A proline in a loop of the target sits among the side chains of the starting nanobody, with two glycines directly after it in the chain. Nearby strands present leucines and a second proline, bordered by a polar edge of tyrosine, serine and glutamate. The target is the PRC barrel domain of the ribosome maturation factor RimM from Lawsonia intracellularis. All structures and binding effects here are computed rather than measured, and they may be mistaken.

Target sequence: SNESYLCDLLGFSVVLDNTDEVIGKLEYVSFPGGQELWSIITPEGKEVLLPAIPEFVLEVDTNAQLIRINPPKGL

Starting nanobody: QVQLQESGGGLVQAGGSLRLSCAASGFTGSLNYMGWYRQAPGKEREFVAAIEKDGTEMYADSVKGRFTISRDNAKNTVYLQMNSLKPEDTAVYYCAALDKTDSRHDDYWGQGTQVTVSS

Residues are numbered sequentially along each chain, without an antibody numbering scheme. Target residues are labelled as such, and all others belong to the binder. Each mutant is made from and compared with the baseline, the best design up to that point.

The first mutant carries Asn32→Asp in CDR1, where the asparagine only grazes target Glu47 and Leu49. There is reason to expect that this swap weakens binding, and it is dropped. Asp32 keeps marginal contact with target Leu49. Contacts shift elsewhere: Glu52 gains a hydrogen bond to the backbone of target Leu49, while Asp107 loses its bond to the backbone of target Phe31 and His105 leaves target Tyr28. A new negative charge near target Glu47 may be responsible.

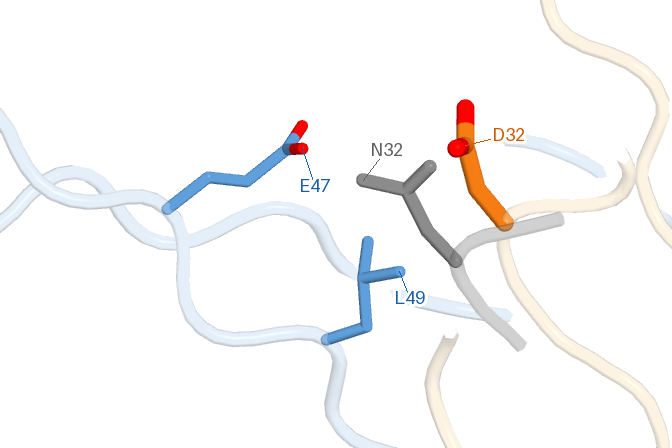
Asn32→Asp beside target Glu47 and Leu49, with the old side chain in gray, the new one in orange and target residues in blue. Throughout, dashed lines are the polar contacts of just the one model drawn; only those that persist from model to model count as bonds in the text.

Asp107→Val replaces a CDR3 residue that hydrogen-bonds to the backbone of target Phe31 and lies against target Phe31 and Pro32. This mutant is expected to bind far more weakly than the baseline. It has no reliable placement on the target. Valine's side chain cannot accept a hydrogen bond, which may leave the target backbone without a partner.

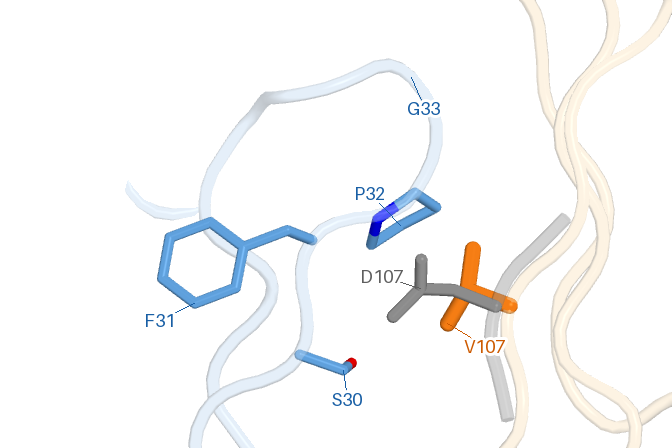
Asp107→Val overlaid on the baseline pose, with target Phe31, Pro32 and Gly33.

In CDR2, Glu52→Tyr puts an aromatic ring where glutamate rests on target Leu49. The tyrosine form is predicted to grip the target less tightly. Its contacts are uncertain, but the ring may be too bulky for this spot.

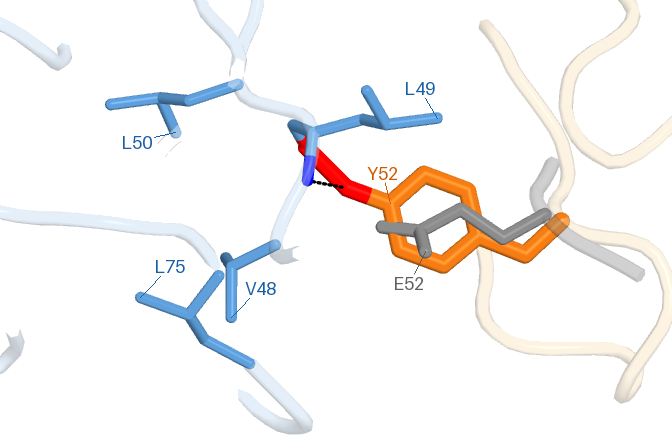
Glu52→Tyr with target Val48, Leu49, Leu50 and Leu75.

The next mutant combines Tyr33→Met, Lys100→Tyr and His105→Val. Tyr33 in CDR1 covers target Pro32, Leu37, Leu49 and Pro51. In CDR3, Lys100 forms a salt bridge with target Glu47, while His105 hydrogen-bonds to that glutamate and touches target Tyr28. If these swaps were made, predicted binding would be severely compromised. No dependable complex emerges. The mutant gives up both a broad ring and the glutamate's polar partners, and these losses cannot be separated.

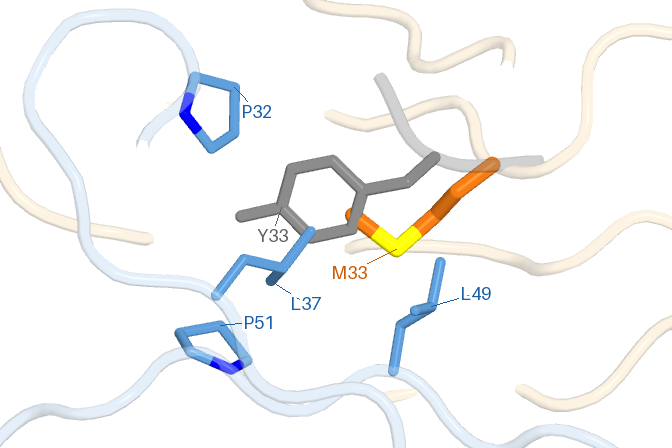
Tyr33→Met with target Pro32, Leu37, Leu49 and Pro51.

Tyr33→Phe removes only the hydroxyl from the ring that covers those target prolines and leucines. The predicted result is poorer binding, and the bound arrangement becomes uncertain. Tyr33 shows no hydrogen bond to the target, so its contacts do not explain why the hydroxyl matters.

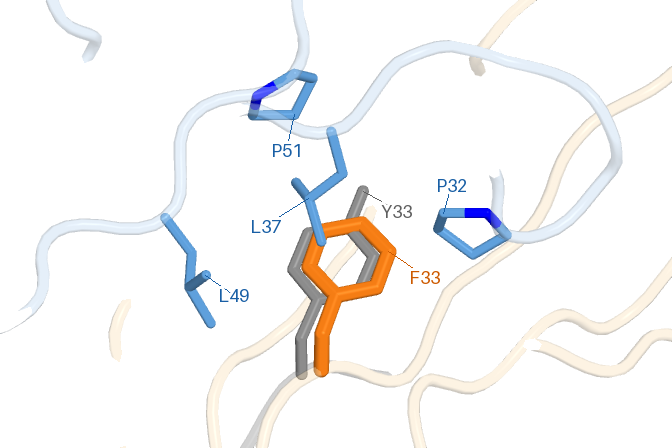
Tyr33→Phe among target Pro32, Leu37, Leu49 and Pro51.

Tyr33→Asp exchanges the same ring, on the same nonpolar patch, for a short acidic side chain. This swap can be expected to make binding much weaker. The mutant has no well-defined pose. Aspartate probably both forfeits the ring's packing and places a charge where it is costly to shed water.

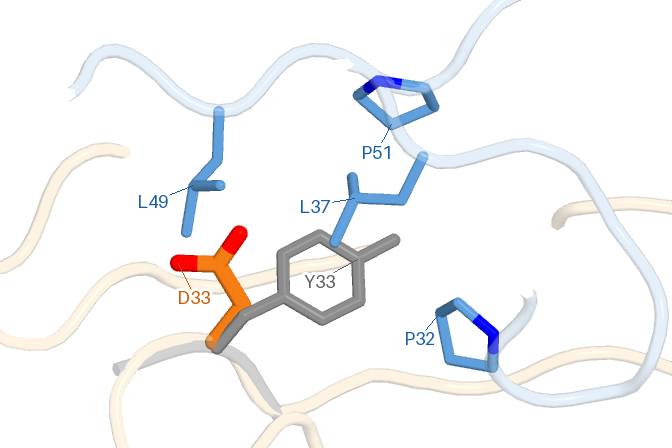
Tyr33→Asp superimposed on the baseline pose, with target Pro32, Leu37, Leu49 and Pro51.

At the base of CDR3, Ala96→Val enlarges a side chain whose methyl group meets target Pro32. The valine mutant is predicted to show far weaker binding than the baseline. Its contacts cannot be assigned with confidence, but the space beside the proline may be too tight for a branched residue.

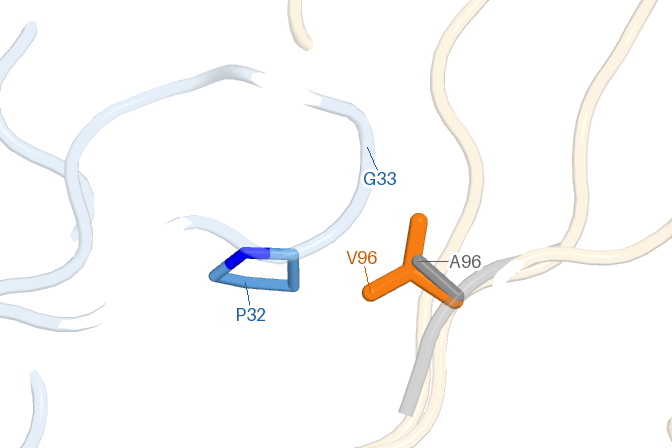
Ala96→Val laid onto the baseline pose, with target Pro32 and Gly33.

Ala96→Lys replaces that small contact with target Pro32 by a long, positively charged chain. This form is computed to hold the target much less tightly. Again no clear binding mode appears. Crowding would account for both valine and lysine, and lysine may also bury a charge.

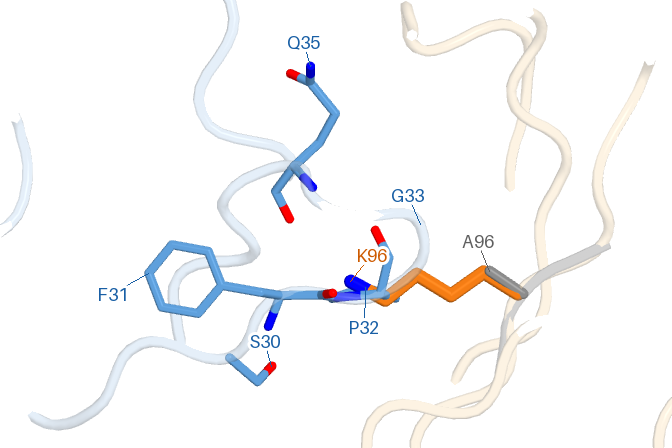
Ala96→Lys overlaid on the baseline pose, with target Ser30, Phe31, Pro32, Gly33 and Gln35.

His105→Arg alters the CDR3 residue that touches target Tyr28 and hydrogen-bonds to target Glu47. If this swap were made, binding would be expected to improve, and the mutant becomes the baseline. Arg105 still lies against target Tyr28, and now forms a salt bridge with target Glu47 and a hydrogen bond to target Ser39. Its reach and its positively charged guanidinium group appear to suit this polar edge.

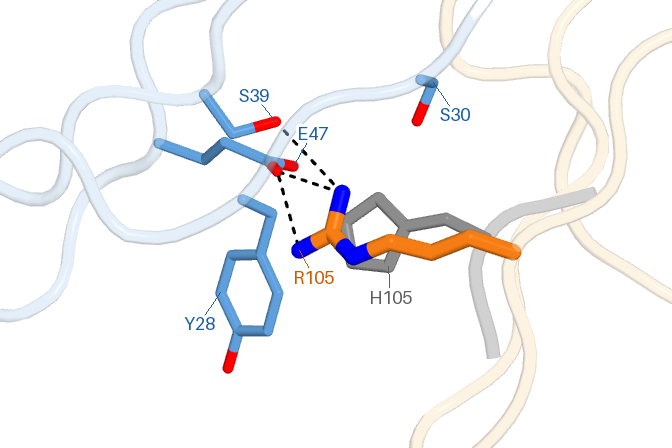
His105→Arg with target Tyr28, Ser30, Ser39 and Glu47.

Glu52→Leu makes the CDR2 residue resting on target Leu49 nonpolar. The prediction is improved binding, and the swap is carried forward. Leu52 keeps the contact with target Leu49, although Tyr33 loses its own. Leucine probably matches this hydrophobic neighbour better than a carboxylate does, without the bulk of tyrosine.

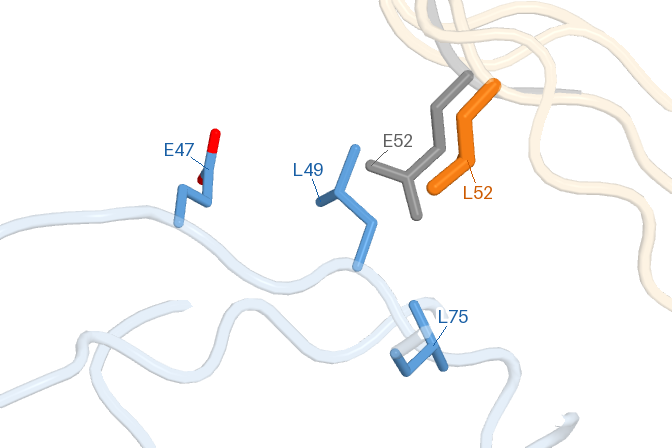
Glu52→Leu with target Glu47, Leu49 and Leu75.

Tyr33→Phe is then paired with Leu52→Ile. In the baseline, Tyr33 touches target Pro32, Leu37 and Pro51, and Leu52 touches target Leu49. The double mutant is predicted to bind more weakly, so neither swap is kept. Ile52 still meets target Leu49 and Trp109 gains contact with target Gly34, but Phe33 no longer reaches target Pro51. That loss fits the earlier result for phenylalanine alone, though isoleucine may also contribute.

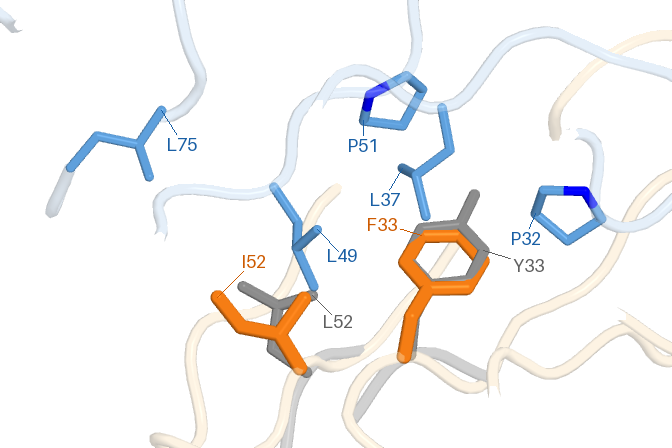
Tyr33→Phe and Leu52→Ile with target Pro32, Leu37, Leu49 and Pro51.

Another mutant joins Ser30→Ile in CDR1 with Leu98→His in CDR3. The binder's Ser30 has no persistent contact with the target, whereas Leu98 leans on target Leu49. This form is predicted to grip the target more tightly, and both swaps enter the baseline. Ile30 likewise makes no lasting contact. His98 hydrogen-bonds to target Ser30 and fits against target Ser30, Pro32 and Leu37, while Lys100 loses its salt bridge to target Glu47. A ring that can both pack and hydrogen-bond plausibly suits this boundary between polar and nonpolar surface, but neither swap is tested alone.

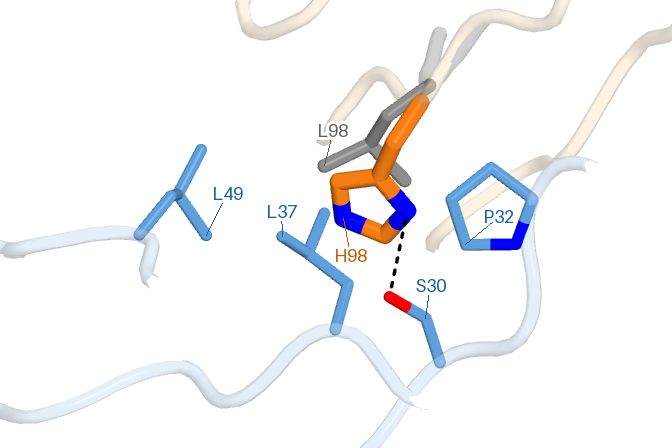
Leu98→His with target Ser30, Pro32, Leu37 and Leu49.

Arg105→Gln puts a shorter, neutral amide in place of the side chain that engages target Tyr28, Ser39 and Glu47. The expected result is weaker binding, and arginine stays. Gln105 makes no sustained contact with the target, and His98 no longer packs against target Ser30. A new hydrogen bond from Asp106 to target Tyr28 apparently does not make up for arginine's charge and reach.

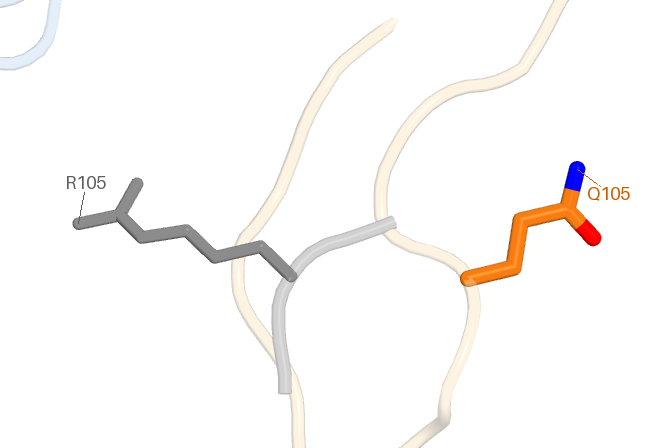
Arg105→Gln, with the baseline binder laid onto the mutant's pose and no target residue near enough to draw.

Leu52→Arg with Arg105→Lys changes both the contact on target Leu49 and the link to target Tyr28, Ser39 and Glu47. This mutant is predicted to show weaker binding than the baseline. Arg52 stays against target Leu49 and hydrogen-bonds to the backbones of target Leu49 and Leu75, but Lys105 finds no stable partner. Positive charge alone thus seems insufficient at position 105, although the cost cannot be assigned to either swap.

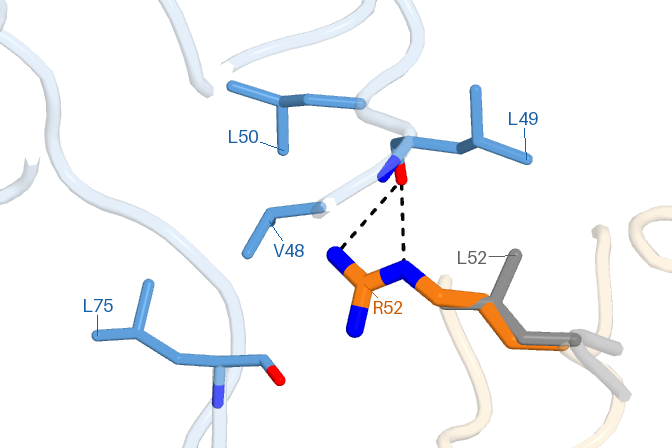
Leu52→Arg with target Val48, Leu49, Leu50 and Leu75.

Ala96→Ile, Arg105→Lys and Asp107→Phe are combined in CDR3. Ala96 and Asp107 both touch target Pro32, Asp107 bonds to the backbone of target Phe31, and Arg105 pairs with target Glu47. Were these swaps made, predicted binding would be greatly impaired. The mutant cannot be placed reliably. Crowding around the proline and lost polar bonds are both plausible causes, in line with earlier swaps at these positions.

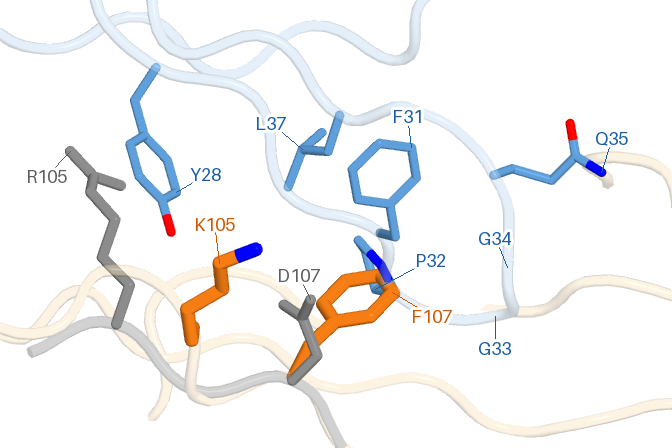
Asp107→Phe and Arg105→Lys overlaid on the baseline pose, with target Tyr28, Phe31, Pro32 and Gly33.

Asn32→Asp returns alongside the CDR3 swaps Ala97→Tyr and Asp102→Gly. Asn32 only brushes target Leu49, Ala97 is in marginal contact with target Pro32, and Asp102 has no regular partner on the target. The computed outcome is improved binding, and all three swaps join the baseline. Asp32 sits near the like charge of target Glu47, Tyr97 remains marginal, and Gly102 makes no lasting contact. Elsewhere, Tyr37 gains a hydrogen bond to the backbone of target Pro32, and Trp109 meets target Gly34. The swapped residues' own contacts do not explain the gain, which may come indirectly from loop shape. Asn32→Asp alone is unfavorable in the starting design, so it may simply be tolerated here.

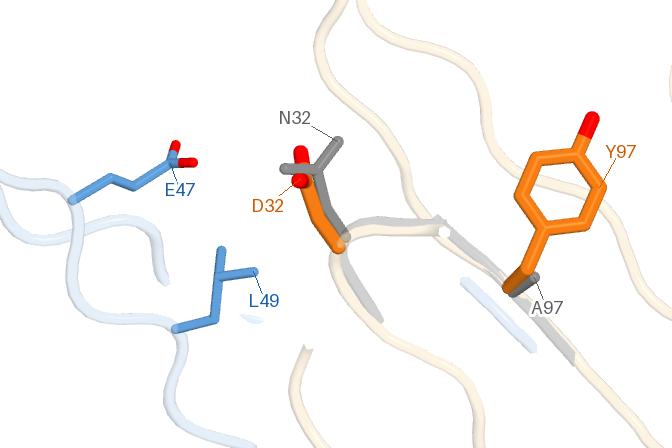
Asn32→Asp and Ala97→Tyr with target Glu47 and Leu49.

Tyr33→Arg, Leu52→Ile and Tyr97→Phe together alter the ring on target Pro32, Leu37 and Pro51, the contact with target Leu49, and a residue that skims target Pro32. These swaps are expected to give far weaker binding, and the baseline stands. No trustworthy pose is available. A charge on the nonpolar patch is a plausible cause, as with aspartate at position 33, but the other swaps may share in the effect.

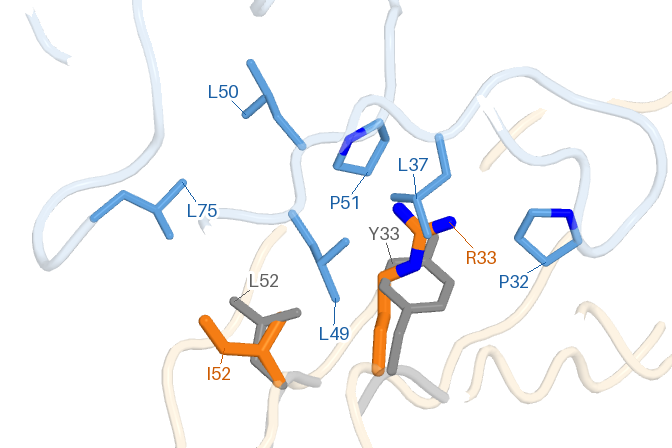
Tyr33→Arg and Leu52→Ile superimposed on the baseline pose, with target Pro32, Leu37, Leu49 and Pro51.

The best design overall carries Ser30→Ile, Asn32→Asp, Glu52→Leu, Ala97→Tyr, Leu98→His, Asp102→Gly and His105→Arg. It is predicted to bind far better than the starting nanobody, and its interface is modelled with confidence.

Final nanobody: QVQLQESGGGLVQAGGSLRLSCAASGFTGILDYMGWYRQAPGKEREFVAAILKDGTEMYADSVKGRFTISRDNAKNTVYLQMNSLKPEDTAVYYCAYHDKTGSRRDDYWGQGTQVTVSS

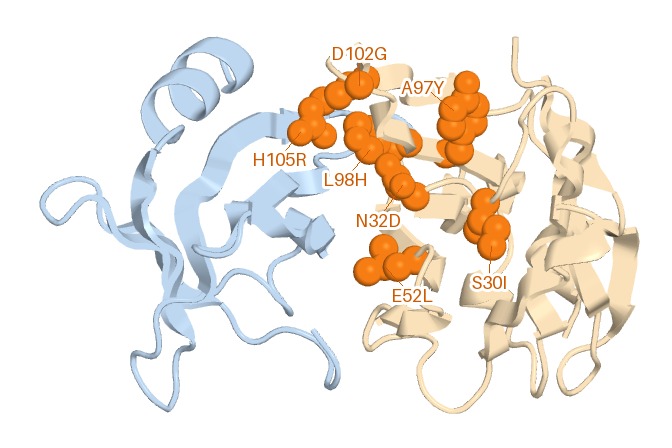
The whole final complex, with the target in pale blue, the binder in pale orange and the side chains that differ from the start as orange spheres.

The predictions favor a binder that fits closely around target Pro32. That means tyrosine at position 33 to span target Pro32, Leu37 and Pro51, a small alanine at 96, and aspartate at 107 to bond to the backbone of target Phe31. They also favor a medium-sized nonpolar leucine at 52 against target Leu49, and arginine at 105 to engage target Tyr28, Ser39 and Glu47. Histidine at 98 adds a hydrogen bond to target Ser30, though its support comes from a paired swap. Framework residues Tyr37, Arg45 and Trp109 hold the target's proline–glycine loop, while Phe47 and the CDR2 residue Met58 cover target Pro51; none of these is varied. The changes to avoid, on these predictions, are added bulk at 96, a charge or even phenylalanine at 33, tyrosine at 52, a nonpolar residue at 107, and a shorter side chain in place of arginine at 105.